# A minibinder against a bacterial nucleotidyltransferase: interface review

This site asks a small binder to handle several kinds of chemistry at once. The target, a bacterial nucleotidyltransferase family protein, presents a hydrophobic patch, a cluster of aspartates, and exposed backbone flanked by both acidic and basic side chains. A binder has to cover the nonpolar surface while finding partners for the polar groups it takes out of water.

Target sequence: MSQQELLKRVVQTLDDSGIQYMLTGSVVSSLQGEPRSTHDIDIIVAIEQASALDLVEAFASADYYLSQESILDAIIHRGMFNLIDVNTGDKVDFWILTDEPFDCSRFERKYTEKVMGLQIAVSSPEDTILAKLNWAKLSGGSEKQFIDALRVFEVQFEKLDLTYLGLWAQELGVEQMLDKLQDEAETL

Starting binder sequence: LNVDGLTLEEFRELFREVRREFKRLGKSHRALLDVFLAAYFQYHGEEDEEDEEDREFRERYRR

Predicted starting complex, target first:
């Protein structure tokens, strides 16, 4: 199964199970900015323990690895769990929605993009930029994450809420990265 | 979609040209998102040191 078909199946399963979610990471920054060569599939989920079995049953085939124990542990600790396509080695990383202010704000601001013949919930362009800069900070620096944010800023510039970006950059401690990004951006 | 014969940088250049033309016509390139997603999933680079560091950080984050 291709990565695109895997993503489509996951999104359809989340919708069918009534699980609220937000696609994020490099798939979204590629949609909003420019593609790059490395491809994680990242999804933030607001999933409860009662729904964990629905997700496991949808991927019960030997073609997939999805641990109910891992889902339940992730829910309890506000962590993450994986779905793995056994035949390709491709992963989907599910991140449990936390009660941290930025996580709540970006999840409320998700919007629907029409792609792959589906309605897909995605992170806003502003929150995509902020999440990339925050990840780069937390991971000790990343040129790839910074460039992802830069391209989203350039492509989406005319529609960006710059006040919102500045406010959250301060709250997340990434204002210097945002300043650098604005200095380097070539807007059309 | 098959993007054989184009490097990632050549594809990015093509994407920028397409986006400029849609803007000139007063149109959104959103109609091409399926094409861009398909191309996105076809380009596979070799994992480098930054990718390895990111994977290791992912394994630690919220653990």
């Amino acid at each position: 199964m291709s990565q695109q078909e895997l993503l489509k199946r996951v999104v359809q399963t989340l919708d069918d199970s009534g699980i609220q979610y937000m696609l994020t990471g490099s798939v979204v920054s590629s949609l909003q900015g420019e593609p790059r060569s490395t491809h994680d599939i990242d999804i933030i989920v607001a999933i409860e323990q009662a729904s964990a079995l629905d997700l496991v049953e949808a991927f019960a085939s030997a073609d997939y690895y999805l641990s109910q124990e891992s889902i339940l542990d992730a829910i309890i600790h506000r962590g993450m769990f994986n779905l793995i396509d056994v035949n390709t080695g491709d992963k989907v990383d599910f991140w449990i929605l936390t009660d941290e202010p930025f996580d709540c704000s970006r999840f409320e601001r998700k919007y629907t993009e029409k792609v792959m013949g589906l309605q897909i919930a995605v992170s806003s362009p502003e929150d995509t930029i902020l999440a990339k800069l925050n990840w780069a900070k937390l991971s000790g620096g990343s040129e790839k994450q910074f460039i992802d944010a830069l391209r989203v800023f350039e492509v989406q510039f005319e529609k960006l809420d710059l006040t919102y970006l500045g406010l959250w950059a301060q709250e997340l401690g990434v204002e210097q990265m945002l300043d650098k990004l604005q200095d380097e951006a070539e807007t059309l | 979609l098959n993007v054989d014969g184009l490097t990632l940088e050549e594809f990015r250049e093509l994407f920028r040209e397409v986006r400029r033309e849609f803007k000139r016509l007063g149109k959104s390139h959103r109609a091409l998102l399926d094409v861009f997603l398909a191309a996105y999933f076809q380009y596979h680079g070799e994992e480098d040191e930054e990718d390895e560091e990111d994977r290791e950080f992912r394994e630690r984050y919220r653990r």

All structures and outcomes here are computed, so they describe the quality of a predicted interface and rest on no experiment.

The binder has 63 residues and three helices. Helix 1 runs past target Glu34 and Pro35, helix 2 covers the hydrophobic patch around target Leu31 and Val115, and helix 3 reaches target Trp135, Lys144 and the aspartates. Each mutant is made from, and compared with, the best design so far, called the template.

## Arginines of helices 1 and 3

Mutating binder Arg19 to Tyr gives a design that underperforms in silico. In the template this helix 1 arginine lies against target Val155, whereas the mutant cannot be placed on the target with confidence. A rigid aromatic ring may be a poor substitute for a flexible, charged chain here.

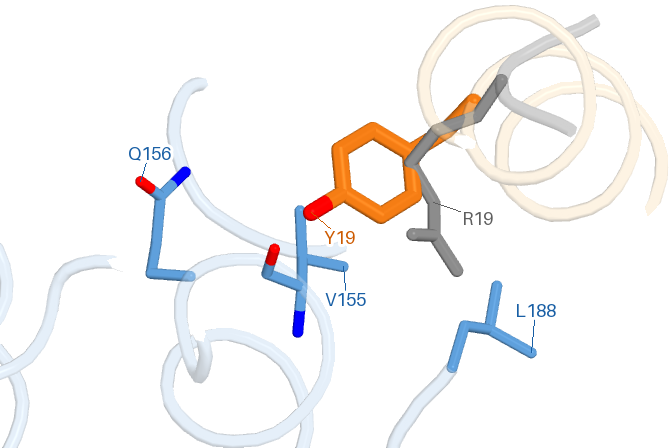
Arg19 to Tyr, laid onto the template's pose, with the old side chain in gray, the new one in orange, and target Val155, Gln156 and Leu188 in blue. Each close-up shows one of several predicted models, with close polar atoms joined by dashes; a bond that most other predictions lack is treated as absent in the text.

With binder Arg58 to Glu, in helix 3, computed binding goes down. The arginine forms salt bridges with target Asp40, Asp42 and Asp93 and rests against Trp95 and Trp135. The mutant has no reliable pose, probably because it points a negative charge into an already acidic cluster.

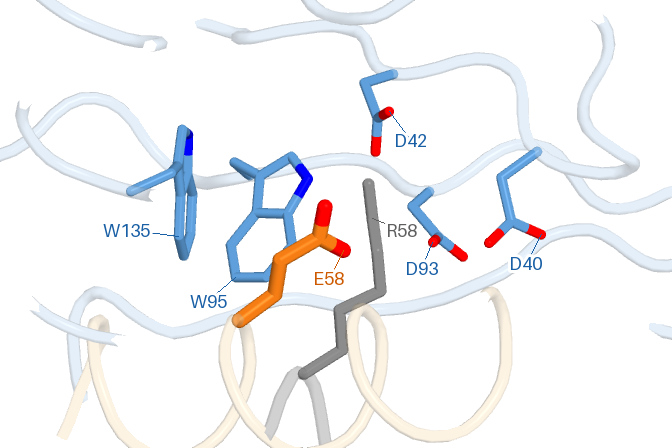
Arg58 to Glu, with target Asp40, Asp42, Asp93, Trp95 and Trp135.

## Helix 2 and the hydrophobic patch

Pairing Leu8 to Asn with Leu33 to Phe leaves the modelled interface about as good as before, and neither mutation is kept. In helix 1, Leu8 lies against target Arg36 and Ser37, while Asn8 only grazes Ser37. In helix 2, Phe33 keeps the leucine's contact with target Leu31 and extends to Val115. Binder His29 gains a hydrogen bond to the target backbone, but binder Arg12 and Asp34 lose theirs, so gains and losses may cancel.

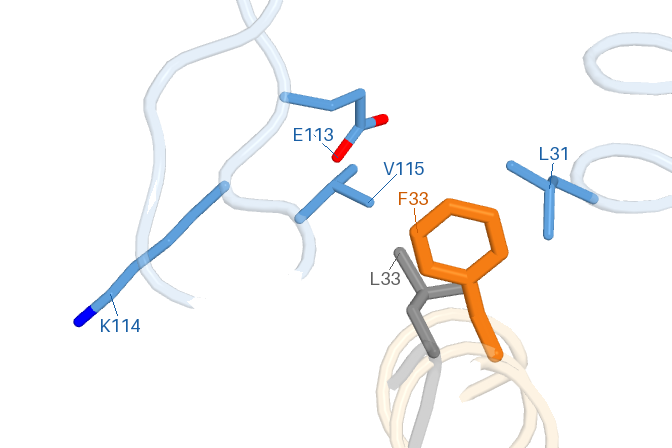
Leu33 to Phe, with target Leu31, Glu113, Lys114 and Val115.

When the binder carries Leu37 to Phe, the modelled interface deteriorates. Leu37 nestles among target Leu31, Val115 and Met116, and the mutant yields no dependable complex. Since both side chains are hydrophobic, the ring's bulk and flat shape are the likely difficulty.

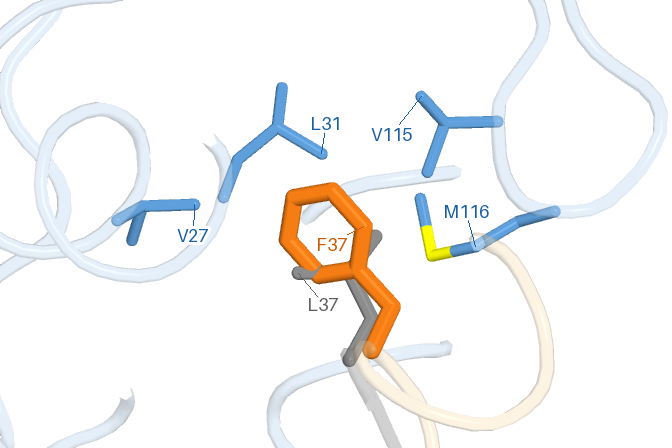
Leu37 to Phe, with target Val27, Leu31, Val115 and Met116.

The double mutant Lys23 to His and Leu37 to Met underperforms in silico. It alters both the helix 1 lysine that pairs with target Glu158 and the leucine in the hydrophobic patch, and its placement is uncertain. A shorter, mostly neutral histidine could forfeit the salt bridge, and methionine could fit less snugly than branched leucine, but the two effects cannot be separated.

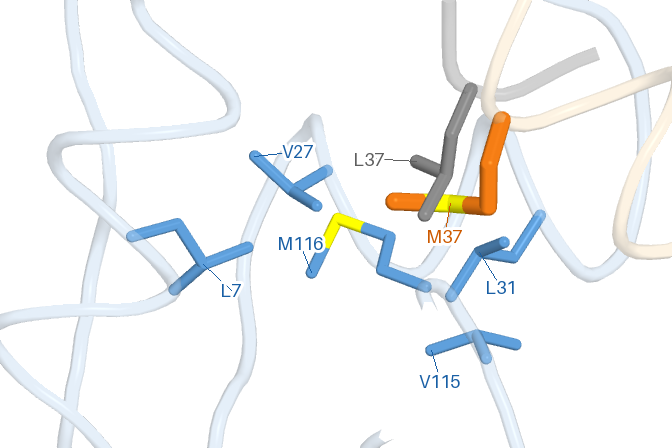
Leu37 to Met, with target Leu7, Val27, Leu31, Val115 and Met116.

## Charged positions around the site

Combining binder Arg12 to Met with Asp48 to Gln sends computed binding down. Arg12, in helix 1, forms a salt bridge with target Glu34 and a hydrogen bond to the backbone of Pro35. Asp48, in the loop before helix 3, pairs with target Lys144. Both charges disappear in the mutant, which finds no convincing pose, and either loss could be responsible.

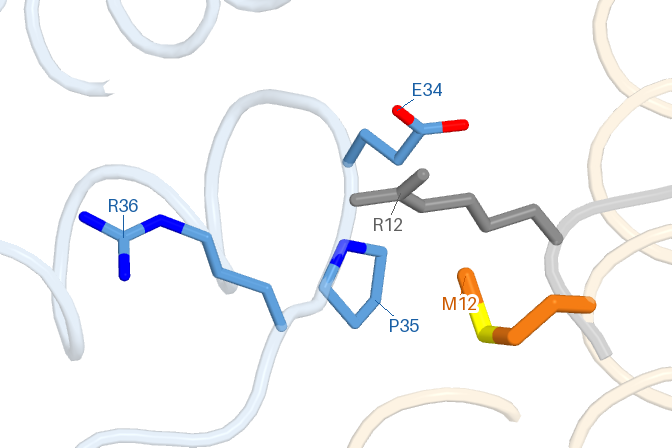
Arg12 to Met, with target Glu34, Pro35 and Arg36.

Arg62 to Gly, near the binder's C terminus, makes the modelled interface deteriorate. The arginine hydrogen bonds to the backbone of target Arg78 and Ile96, touches Gly79 and forms a salt bridge with Asp103. Glycine has no side chain to do this work and makes the chain more flexible, which may explain why the mutant cannot be positioned reliably.

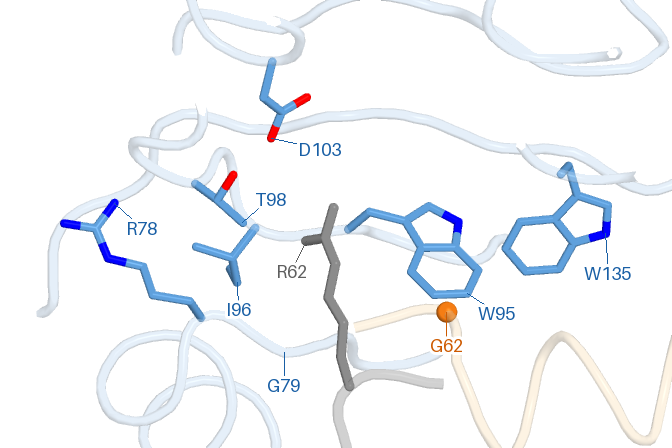
Arg62 to Gly, laid onto the template's pose, with target Arg78, Gly79, Ile96 and Asp103 among the residues drawn.

Binder Arg30 to Glu, in helix 2, outperforms the template in silico by a wide margin. The arginine's salt bridge with target Glu113 gives way to a contact between Glu30 and the neighboring target Lys114. Elsewhere, binder Arg19 gains a hydrogen bond to the backbone of target Leu31, and binder Arg12 and Phe15 settle against target Pro35, while binder Tyr40 and Tyr61 lose some packing. An acid facing the lysine plausibly lets helix 1 sit better as well. This mutant becomes the template.

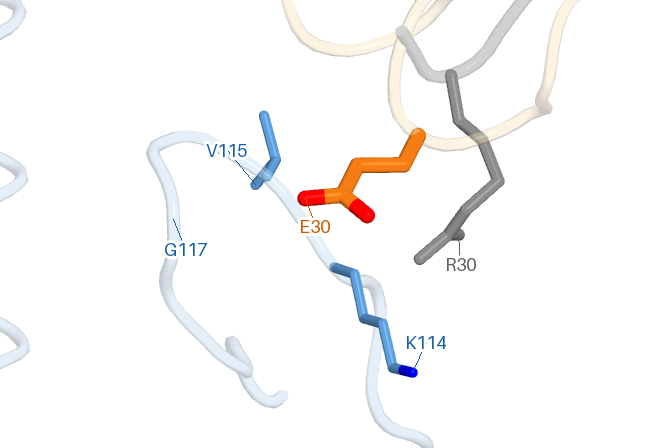
Arg30 to Glu, with the old binder laid onto the new pose beside target Lys114, Val115 and Gly117.

## Side chains facing the target backbone

With Arg12 to Met alone on the Glu30 template, computed binding goes down sharply. Here binder Arg12 lies along target Glu34 and Pro35 and hydrogen bonds to the Pro35 backbone, whereas the mutant has no trustworthy placement. Methionine is long but cannot donate a hydrogen bond, suggesting that this position needs a polar tip.

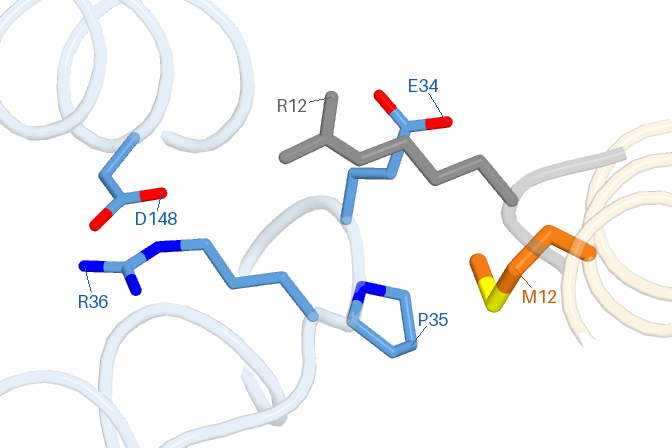
Arg12 to Met, with target Glu34, Pro35, Arg36 and Asp148.

The Arg19 to Val mutant underperforms badly in silico. In this template, binder Arg19 hydrogen bonds to the backbone of target Leu31 and Gly33 as well as touching Val155. The short, nonpolar valine instead meets target Leu188, and the binder shifts. Its Arg16 exchanges target Glu34 for Glu154, and its Arg12 loses hold of target Pro35. Arg19 therefore appears to help keep helix 1 in register.

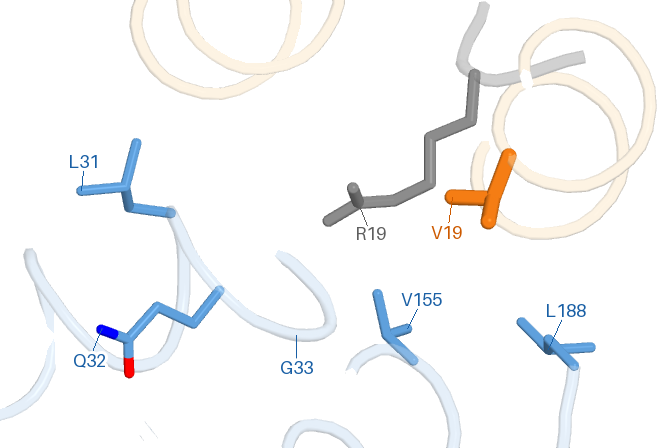
Arg19 to Val, with target Leu31, Gln32, Gly33, Val155 and Leu188.

In binder helix 3, Glu50 to Phe lowers computed binding. The glutamate hydrogen bonds to target Ser142 and to the backbone of Glu143 and Lys144, at the start of a helix, where exposed amide groups generally welcome a carboxylate. Phenylalanine cannot make those bonds and only brushes Glu143 and Lys144. Binder Asp51 also loses its packing against that lysine.

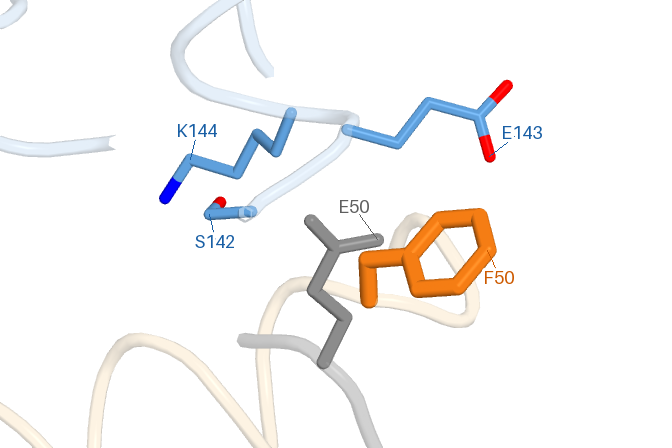
Glu50 to Phe, with target Ser142, Glu143 and Lys144.

After binder Arg19 to Phe, the modelled interface deteriorates severely. The ring could in principle cover target Val155, but it has no donors for the backbone of Leu31 and Gly33, and no credible pose emerges. Taken with tyrosine and valine, this suggests that neither bulk nor hydrophobicity replaces arginine's reach and charged end.

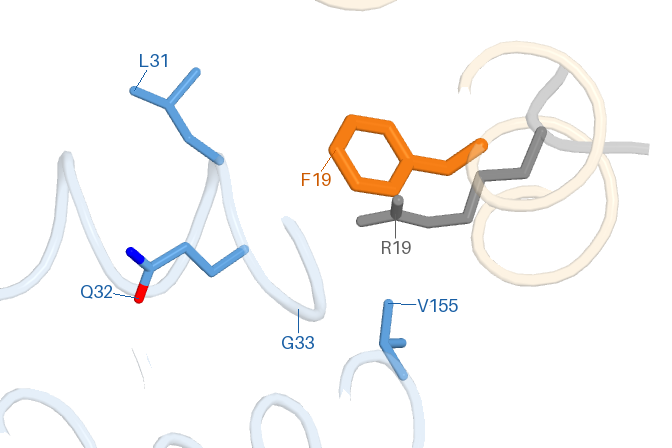
Arg19 to Phe, with target Leu31, Gln32, Gly33 and Val155.

## Target Lys114 and the loop from Glu34 to Asp40

Changing binder Glu30 to Gln drives computed binding far down. Glutamine still rests against target Lys114. Further away, binder Asp54 loses a hydrogen bond to target Gln145, while binder Leu8, Tyr40 and Tyr61 gain contacts. These shifts do not readily explain so large a drop, but the two side chains are nearly identical in shape, which points to the missing negative charge.

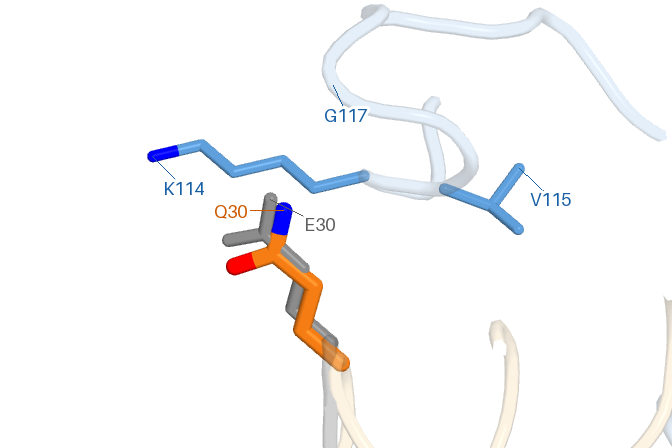
Glu30 to Gln, with target Lys114, Val115 and Gly117.

With Phe15 to Met in binder helix 1, the modelled interface improves. Both side chains contact target Pro35, so the differences lie around them. Binder Phe36 now reaches that proline, Leu8 meets target Arg36, and Arg12 trades packing against Pro35 for a salt bridge with target Glu34. Binder Asp51 loses a salt bridge with target Arg36, and Phe41 a contact with target His39. The more pliable methionine may let its neighbors fit around the loop, and it joins Glu30 in the template.

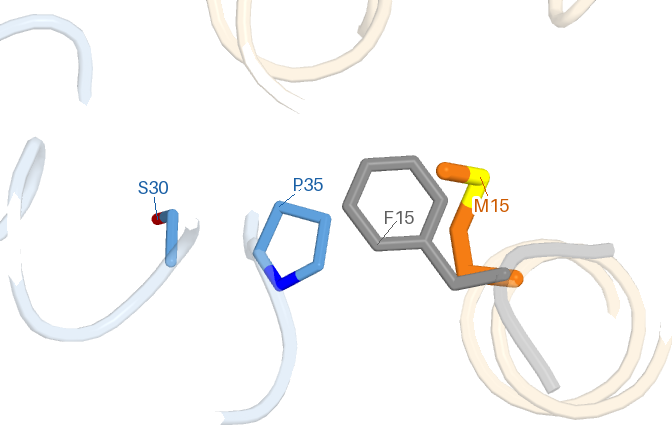
Phe15 to Met, with target Ser30 and Pro35.

His44 to Gln, in the loop after binder helix 2, leaves computed binding essentially level. The histidine leans on target His39, whereas glutamine makes only glancing contact with Ser37 and His39. Binder Tyr40 gains a hydrogen bond to the backbone of target Val27, and binder Glu50 loses packing against target Glu143. The histidine contact seems to matter little, and the template keeps His44.

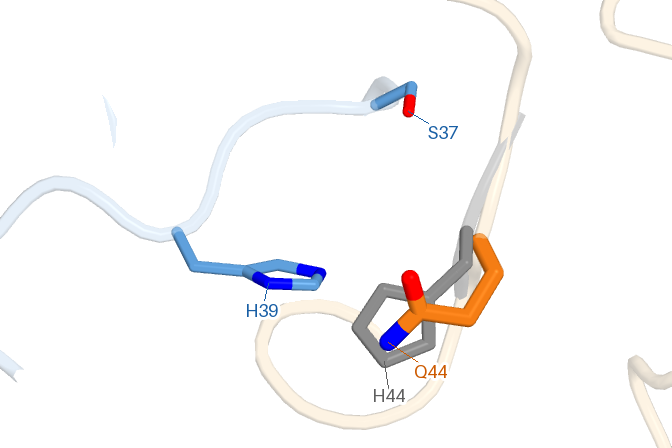
His44 to Gln, with target Ser37 and His39.

Made on the template that carries Met15, Glu30 to Gln underperforms in silico. Either residue touches target Lys114 and no other contact changes, so contacts alone offer no explanation. With the same direction of effect in two backgrounds, and arginine also inferior here, a preference for negative charge is the simplest reading.

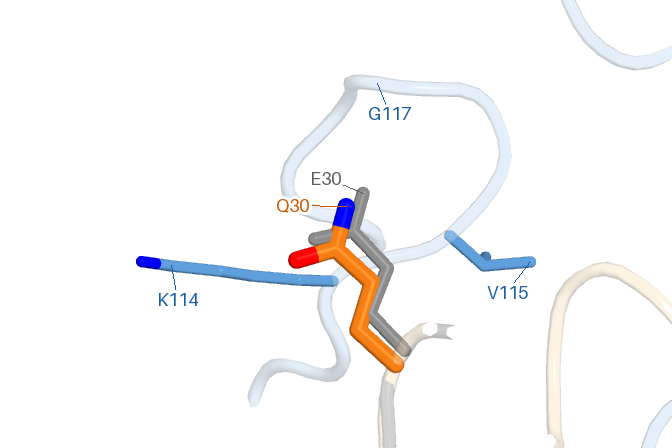
Glu30 to Gln, beside target Lys114, Val115 and Gly117.

When binder Arg12 to Gln and Glu46 to Pro are made together, computed binding goes up. Gln12 gives up the salt bridge with target Glu34 but stays against that residue and hydrogen bonds to the Pro35 backbone. It also removes a positive charge from near target Arg151. Position 46 has no steady target contact before or after, although proline could stiffen its loop. Binder Tyr40 gains a hydrogen bond to the backbone of target Val27, and binder Glu50 loses packing against target Glu143. Neither mutation can be credited alone, and both are carried forward.

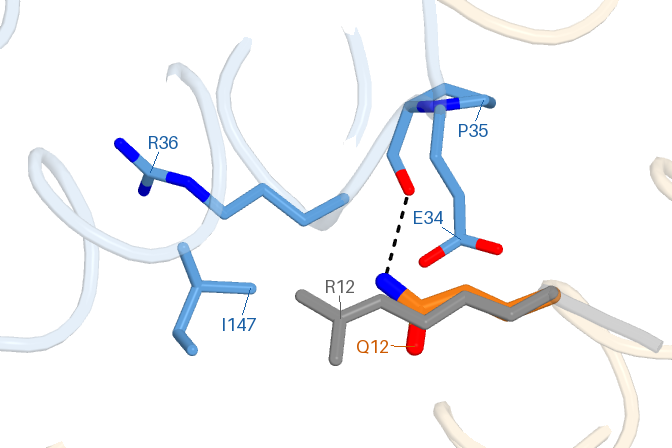
Arg12 to Gln, with target Glu34, Pro35, Arg36 and Ile147.

## The whole interface

The best design of the series carries Arg12 to Gln, Phe15 to Met, Arg30 to Glu and Glu46 to Pro. It far outperforms the starting binder in silico, and its interface is predicted with confidence.

Final binder sequence: LNVDGLTLEEFQELMREVRREFKRLGKSHEALLDVFLAAYFQYHGPEDEEDEEDREFRERYRR

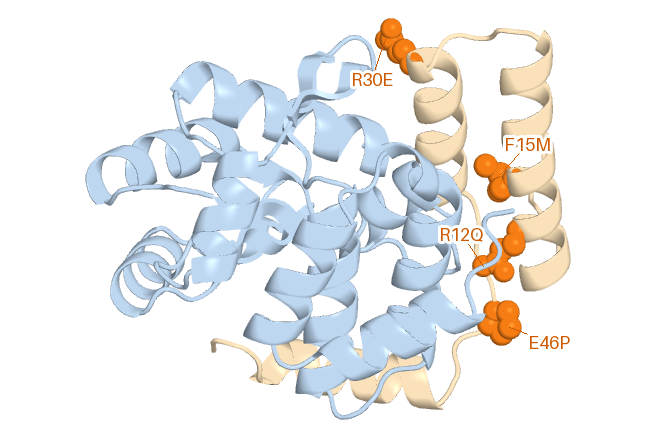
The final complex, with the target in pale blue, the binder in pale orange, and the side chains that differ from the start as orange spheres.

On binder helix 1, the predictions favor polar side chains that reach the target backbone. These are arginine at 19, for target Leu31 and Gly33, and a hydrogen bond donor such as glutamine or arginine at 12, for target Pro35. Between them, methionine is preferred to phenylalanine at 15.

On helix 2, they favor glutamate at 30, which forms a salt bridge with target Lys114 in the final model, and leucine at 37 in the hydrophobic patch. Binder Tyr40 and Phe41 also make broad contact, though no mutant tests them. Toward the C terminus, the modelled interface relies on Glu50 at the start of the target helix bearing Lys144, Arg58 in the aspartate cluster, and Arg62 against the backbone around target Arg78 and Ile96.

Binder positions 8, 33 and 44 appear tolerant of the substitutions tried. The predictions argue against nonpolar residues at 12, 19 or 50, aromatic rings at 19 or 37, glutamine or arginine at 30, an acid at 58, and removing the side chain at 62.